Changing an antibody Fv against an HxlR family regulator

The target is a DNA-binding HxlR family transcriptional regulator from Actinomycetes: MSIAIDVVGGKWKLHLMWVLAEGPQRFGQIRRLLTGVSEKVLAENLRHLEAAGVVHREIYPEIPPRVEYSLTPRGEELSEALSALEAWGDKHRDHVLSCELSTA

We start from this Fv, its heavy (H:) and light (L:) chains each numbered sequentially: VH: QVQLVQSGAEVKKPGASVKVSCKAFGYTFLTFEIHWVRQAPGQGLEWVGWIKASTGKTNYAQKFQGRVTMTRDTSISTAYMELSRLRSDDTAVYYCARAMKITPTLSIWGQGTMVTVSS VL: DIQMTQSPSSVSASVGDRVTIACRASESISIKLNWYQQRPGKAPQLLIYAADLLQSGVPSRFSGSGSGTDFTLTINSLQPEDFATYYCQQGKSSPLTFGGGTKLEIK

Folding the sequences together gives this model.
Amino acid sequence: MSIAIDVVGGKWKLHLMWVLAEGPQRFGQIRRLLTGVSEKVLAENLRHLEAAGVVHREIYPEIPPRVEYSLTPRGEELSEALSALEAWGDKHRDHVLSCELSTA
Amino acid sequence: QVQLVQSGAEVKKPGASVKVSCKAFGYTFLTFEIHWVRQAPGQGLEWVGWIKASTGKTNYAQKFQGRVTMTRDTSISTAYMELSRLRSDDTAVYYCARAMKITPTLSIWGQGTMVTVSS
Amino acid sequence: DIQMTQSPSSVSASVGDRVTIACRASESISIKLNWYQQRPGKAPQLLIYAADLLQSGVPSRFSGSGSGTDFTLTINSLQPEDFATYYCQQGKSSPLTFGGGTKLEIK
Repeated sequence: MSIAIDVVGGKWKLHLMWVLAEGPQRFGQIRRLLTGVSEKVLAENLRHLEAAGVVHREIYPEIPPRVEYSLTPRGEELSEALSALEAWGDKHRDHVLSCELSTA
Repeated sequence: QVQLVQSGAEVKKPGASVKVSCKAFGYTFLTFEIHWVRQAPGQGLEWVGWIKASTGKTNYAQKFQGRVTMTRDTSISTAYMELSRLRSDDTAVYYCARAMKITPTLSIWGQGTMVTVSS
Repeated sequence: DIQMTQSPSSVSASVGDRVTIACRASESISIKLNWYQQRPGKAPQLLIYAADLLQSGVPSRFSGSGSGTDFTLTINSLQPEDFATYYCQQGKSSPLTFGGGTKLEIK
């Protein structure tokens, strides 16, 4: 469990997984879809997901080079697991919130 | 290959109901919303509503509230739209489409289902 | 509800022409504007999302621009397969709403 949390933990990594669920994306396309993320933060999060083996970075030899990010097979498995977890949260949202979990 | 395949054309009389199916292939059905959009002959596109595959939660355009019911069966990755109390101006092609997760962009469309309502 | 107004409603053009289609939102939608192409007898297909991002497989002769309330779709060097109807759609809020469409016809 702690490995999975390390991989997708933080503000942006879950959103990155869902942007990439649509297919390969370039850095600028991802940044435009993730309103408010800085280039530095986006690059750091993509590098972490690549190091974890859930994101693949492909460089096409063009001028200038075209770089695309996509989910690896491991990333697709993780995306499916996260979708199931999200469905559980959506299904039980009202019950969980009625137990006063959101107190200050 | 990611695709949505819809049920065949329907001919109905006024007052009847129609149920259109939309089967998803090639992606995790639970991740995405399925939207329904219709197009009357010679007319533009009109949003009907969406269903969240994970929970079955729906959101309908006000025009269809009370007449439309959207459901899904997650075991067969299929969404459904049922429209009741049909009238002649419901004659249209009905499309299902998958919205992107992060933005309401209809990236994958079914082939459409013609529903004809005539007396 | 956010109303989307497209202009022109139709345009005649020749192969090789440059065509521009306008779309205006009744309130700011930031960059949450999508463009669809619909060929006769076919389902719509996504061309452009987030105002200017080309969907995979869409030719580079298509481009989008704009933010806020005013958006354009441009087709450079029109090809025979581009004769179709084009719709804009706002993705800011429910209900999702489409422009009235622009029919592109061969001259």

Every structure and binding outcome here comes from computation, and none is measured.

Our first mutant combines H:K52H in CDR-H2 with H:K101M in CDR-H3. The starting design has no reliable placement on the target, so we cannot say what either lysine touches. Predicted affinity is lower. The mutant cannot be placed reliably either, leaving no contacts to explain the result, and the start remains our baseline.

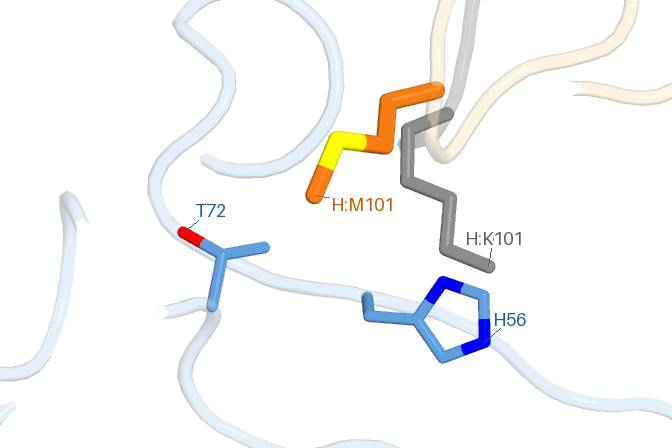
H:K101M near target His56 and Thr72, with the old binder laid onto the new pose (old side chain gray, new orange, target blue). In every panel, a dashed line is a polar contact in that particular model; the text counts only contacts that most of the models share.

Next come H:T55S and H:K101R in the same two loops, again with no known contacts beforehand. Predicted binding is greatly improved, and this becomes the baseline. A defined pose appears: H:Ser55 rests against target Ala87 and Asp90 and hydrogen-bonds to the latter, while H:Arg101 lies on target Trp18 and forms a salt bridge with Glu86. Arginine's flat, charged tip plausibly suits an aromatic ring beside an acid, though the changes share the credit.

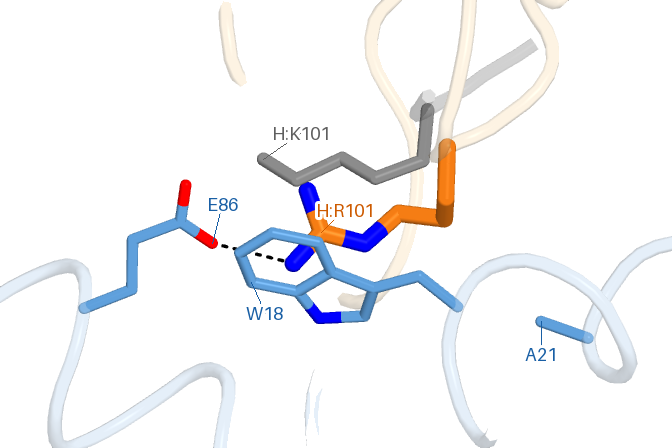
H:K101R with target Trp18, Ala21 and Glu86.

Now take H:S55D and H:R98N. The serine bonds to target Asp90, and H:Arg98 in CDR-H3 pairs with target Glu22. This mutant badly underperforms in silico and has no dependable pose. Putting one acid beside another while removing a salt bridge probably suits this acidic surface poorly.

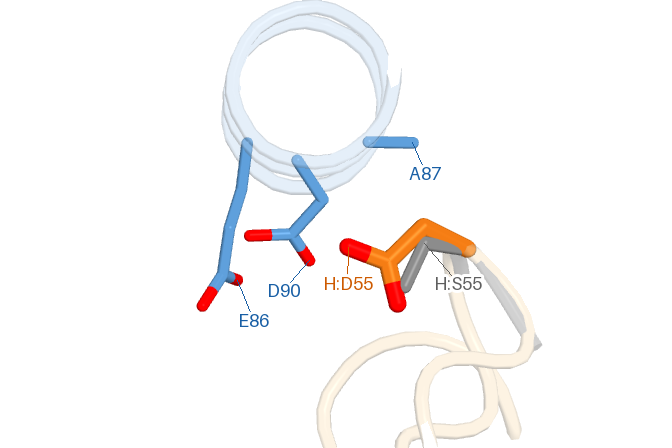
H:S55D laid onto the earlier design's pose, with target Glu86, Ala87 and Asp90.

H:S54L and L:A51E replace a CDR-H2 serine resting on target Ser83 and a CDR-L2 alanine grazing target Arg32. Predicted affinity is much lower. The leucine covers target Ser83, Ala84 and Ala87, but neighboring H:Ser55 loses its hold on Asp90, and the glutamate finds no lasting partner. The leucine's bulk may shift the loop.

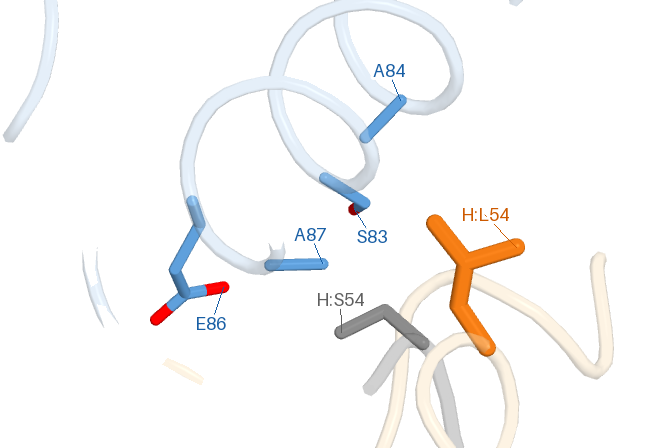
H:S54L with target Ser83, Ala84, Glu86 and Ala87.

We change that serine again with H:S54N, alongside H:T31V in CDR-H1, where the threonine only brushes target Ser79, Glu80 and Ser83. The pair is predicted to strengthen binding, and both carry forward. H:Asn54 contacts target Ser83 and Ala87 and hydrogen-bonds to the Ser83 backbone and Glu86. H:Val31 meets target Trp18, which H:Ile102 leaves. Either the added bonds or the valine's nonpolar surface could be helping.

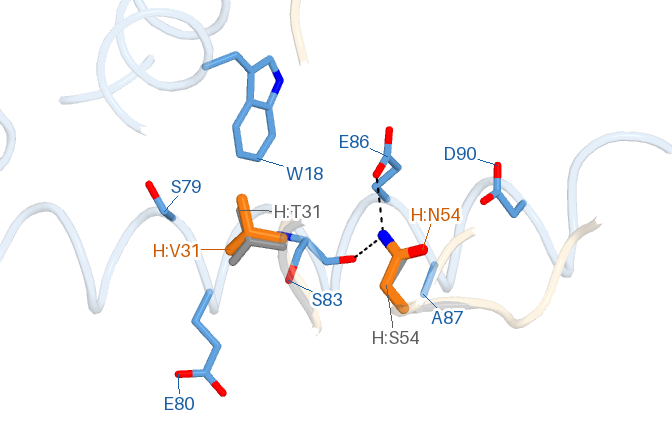
H:S54N and H:T31V with target Trp18, Ser83, Glu86 and nearby residues.

Consider H:F32S and L:I31W, one in each chain's first CDR. The phenylalanine sits against target Ala21, and the isoleucine just reaches target Arg32. Predicted binding is sharply reduced, and the binder's placement becomes uncertain. Removing one ring may leave a gap, or adding another may cause crowding, but we cannot tell which.

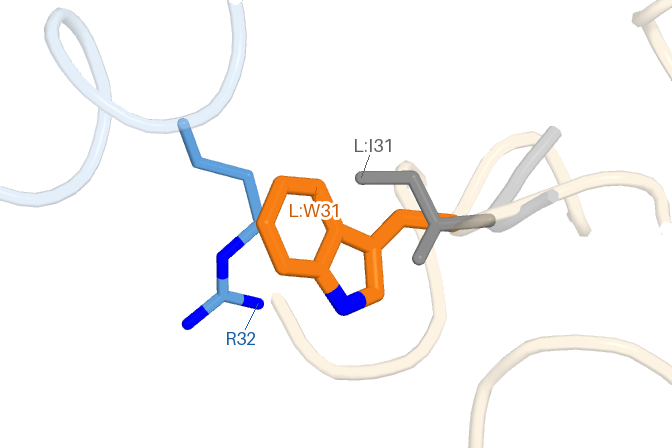
L:I31W with target Arg32.

With H:L30I and H:S107T, we change a CDR-H1 leucine lying against target Glu80 and a CDR-H3 serine hydrogen-bonded to target Glu22. The mutant outperforms the baseline in silico and replaces it. H:Ile30 reaches both target Glu80 and Ser83, and H:Thr107 keeps the bond while adding packing against Glu22, although H:Val31 leaves target Trp18. These beta-branched side chains may simply fit the surface more snugly.

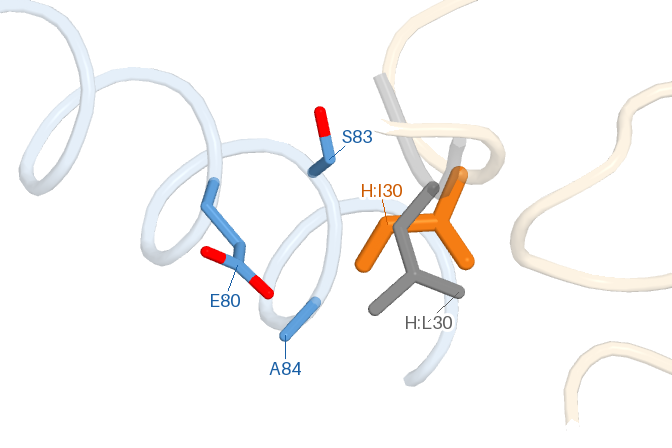
H:L30I with target Glu80, Ser83 and Ala84.

What about H:R101Y with H:I102L? In CDR-H3, the arginine engages target Trp18 and Glu86, and the isoleucine nestles among target His15, Val19, Leu33 and Leu34. Predicted affinity is far lower. The tyrosine contacts target Trp18 and hydrogen-bonds to His15, but the salt bridge is gone, and the leucine only skims the hydrophobic patch. Those losses apparently outweigh new contacts from H:Val31 to target Trp18 and H:Met100 to target Leu33.

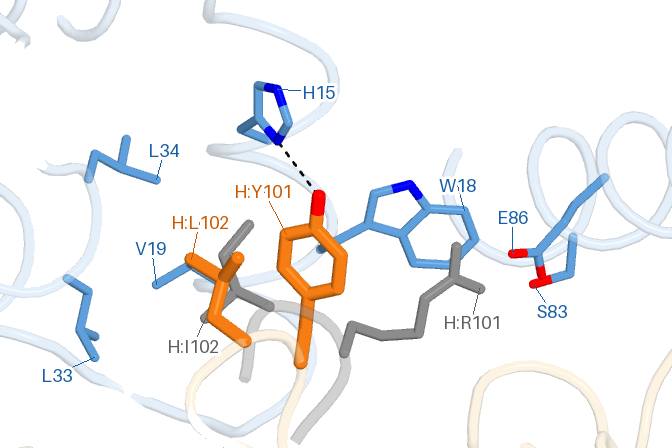
H:R101Y and H:I102L with target His15, Trp18, Val19, Leu33, Leu34 and Glu86.

H:T107V and L:Y49N alter two hydroxyl-bearing residues. The threonine bonds to target Glu22, while the framework tyrosine bonds to target Gln25 and leans on Leu33. Together they are predicted to weaken binding. The valine still touches target Glu22 but cannot bond to it, and the asparagine loses Gln25 and hardly reaches Leu33. The missing bonds likely matter more than H:Ile102 regaining target Trp18.

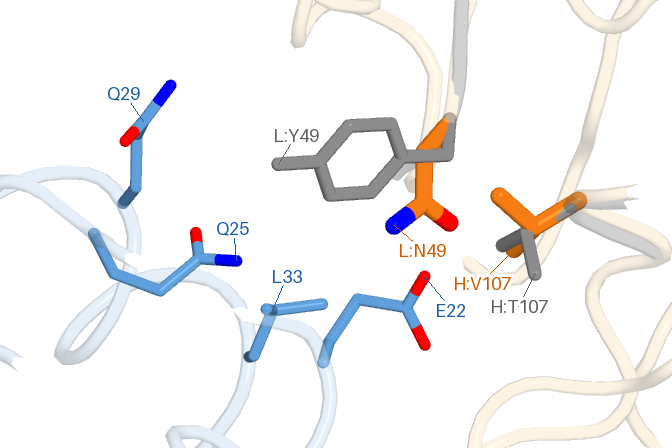
L:Y49N and H:T107V with target Glu22, Gln25, Gln29 and Leu33.

L:Y49T changes the same tyrosine, now with H:N54F, where the asparagine bonds to target Ser83 and Glu86. Predicted binding is reduced. The threonine makes only faint contact with target Leu33. The phenylalanine covers target Ser83, Ala84 and Ala87, and H:Ser55 loses its bond to Asp90, although H:Lys57 now touches that residue. The same bond disappears with leucine at H:54, suggesting that large hydrophobic groups here disturb the loop.

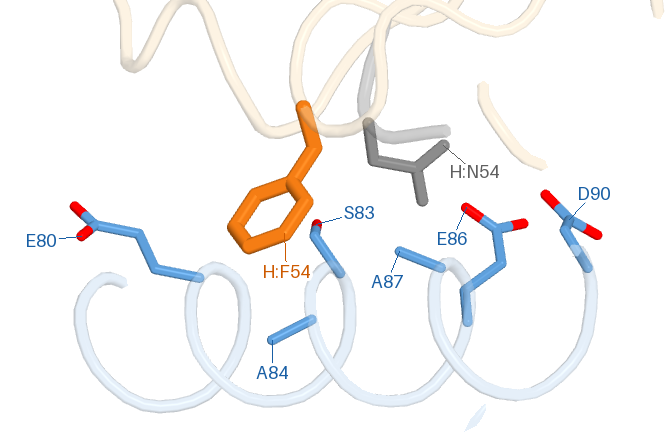
H:N54F with target Ser83, Ala84, Glu86, Ala87 and Asp90.

Now we pair L:Y49F with L:A50Y. The tyrosine contacts target Gln25 and Leu33, and the CDR-L2 alanine hydrogen-bonds through its backbone to target Arg32. This mutant underperforms in silico. Both new rings lie against target Leu33, but the bonds to Gln25 and Arg32 vanish, and H:Ile102 slips off target His15 and Leu34. Extra aromatic surface seems a poor trade for these contacts.

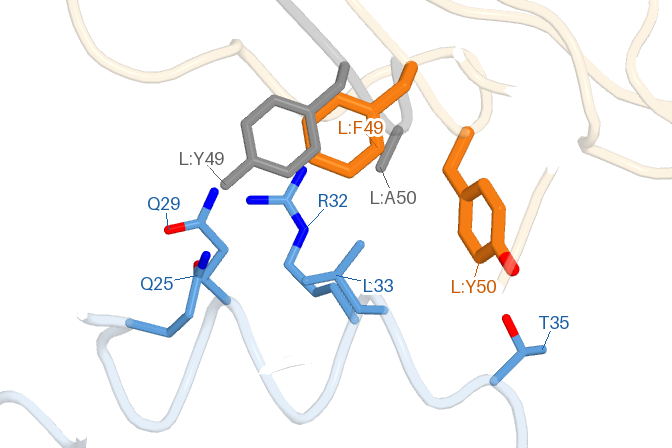
L:Y49F and L:A50Y with target Gln25, Gln29, Arg32 and Leu33.

H:S55I and L:L53Y replace the serine bonded to target Asp90 and a CDR-L2 leucine lying across target Gln29 and Arg32. They are predicted to weaken binding greatly. The tyrosine keeps the leucine's partners, adds target Gly28 and bonds to the Gln29 backbone. The isoleucine, however, cannot bond to target Asp90, and H:Lys52 loses its salt bridges to Glu86 and Asp90. Disruption of that polar network is the likely cost.

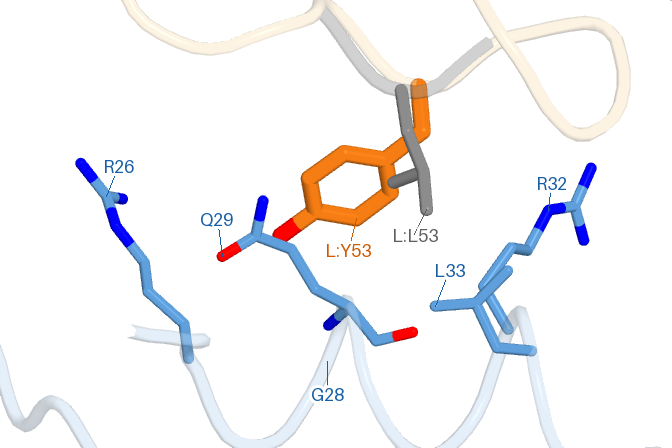
L:L53Y with target Gly28, Gln29 and Arg32.

H:N54S restores serine where asparagine bonds to target Ser83 and Glu86, and L:K32N replaces a CDR-L1 lysine with no consistent contact. Predicted binding is essentially unchanged, and the baseline stays. The serine merely touches target Ser83, and L:Asn32 finds no stable partner. Unless the changes offset each other, the bonds from H:Asn54 contribute little.

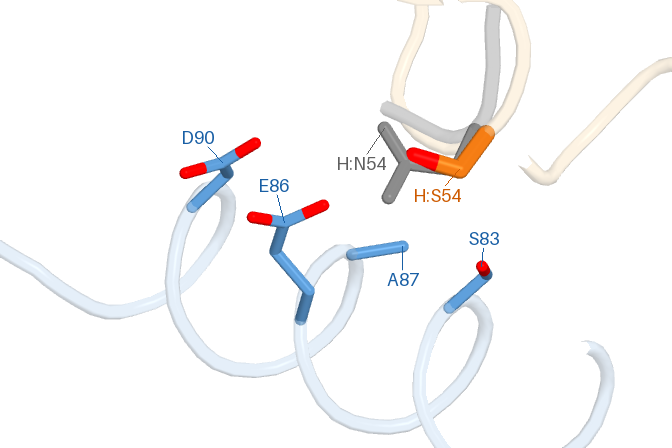
H:N54S with target Ser83, Glu86, Ala87 and Asp90.

In CDR-H3, H:R101G and H:T107I change the arginine on target Trp18 and Glu86 and the threonine on target Glu22. Predicted affinity is much lower, and no trustworthy pose remains. Glycine has no side chain and isoleucine no hydroxyl, so the loop probably loses anchoring at both sites.

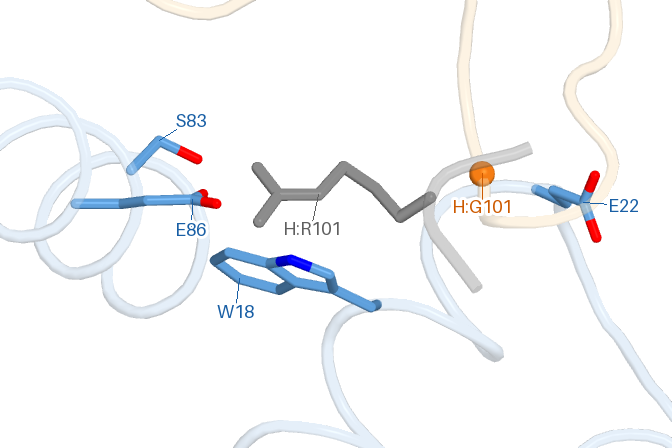
H:R101G with target Trp18, Glu22, Ser83 and Glu86.

H:S55H with L:Y49T revisits the serine on target Ala87 and Asp90 and the tyrosine on target Gln25 and Leu33. Predicted binding is strongly reduced. The histidine keeps the serine's contacts, including the hydrogen bond, yet H:Lys52 loses its bridge to target Glu86, and the threonine scarcely reaches Leu33. Size may therefore matter at H:55 even when the bond survives, though the shortened light-chain residue probably contributes too.

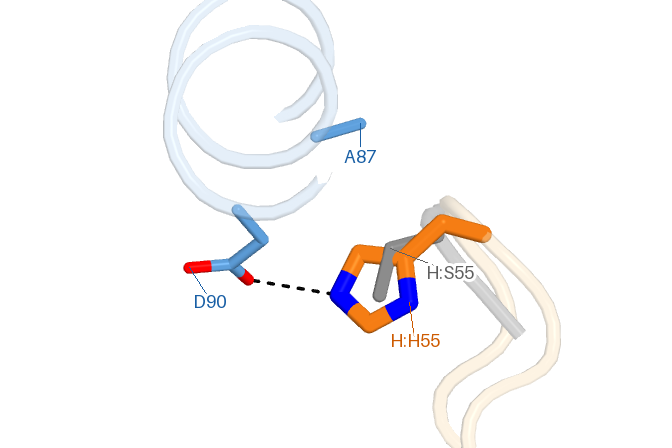
H:S55H with target Ala87 and Asp90.

The best design overall is thus the baseline carrying H:L30I, H:T31V, H:S54N, H:T55S, H:K101R and H:S107T. Its predicted affinity is far higher than the starting design's, and its interface is modelled with moderate confidence.

Here is its sequence: VH: QVQLVQSGAEVKKPGASVKVSCKAFGYTFIVFEIHWVRQAPGQGLEWVGWIKANSGKTNYAQKFQGRVTMTRDTSISTAYMELSRLRSDDTAVYYCARAMRITPTLTIWGQGTMVTVSS VL: DIQMTQSPSSVSASVGDRVTIACRASESISIKLNWYQQRPGKAPQLLIYAADLLQSGVPSRFSGSGSGTDFTLTINSLQPEDFATYYCQQGKSSPLTFGGGTKLEIK

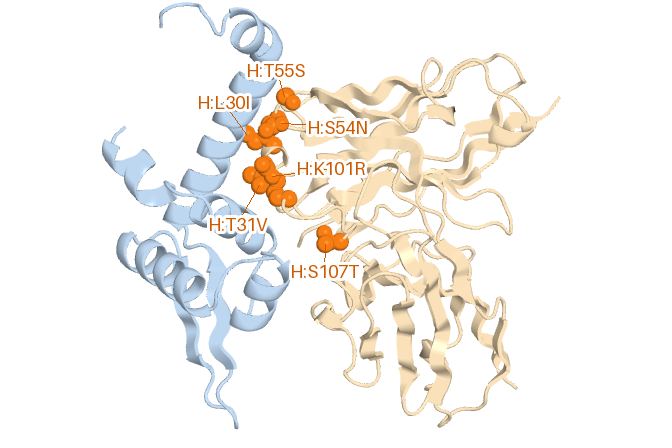
The whole final complex, with the target pale blue, the binder pale orange and side chains that differ from the start as orange spheres.

So what does this target want? Because the changes come in pairs, preferences at single positions are inferences. The predictions favor positive charges facing its acids: H:Lys52 at target Glu86 and Asp90, H:Arg98 at target Glu22, and H:Arg101 spanning target Trp18 and Glu86. Beside these they favor small hydroxyl side chains, with H:Ser55 on target Asp90 and H:Thr107 on target Glu22, and either asparagine or serine at H:54.

For packing, the favored design places H:Ile102 in the target's Val19, Leu33 and Leu34 patch, H:Phe32 on target Ala21, and H:Ile30 on target Glu80 and Ser83. L:Tyr49 offers a ring to target Leu33 and a hydroxyl to Gln25, while L:Ala50, L:Asp52 and L:Leu53 surround target Arg32.

The predictions argue against bulky residues at H:54 or H:55, an acid facing target Asp90, and giving up salt bridges or hydroxyl bonds for more hydrophobic contact. A larger side chain can gain contacts of its own while its neighbors lose theirs, so judge each change across the whole interface.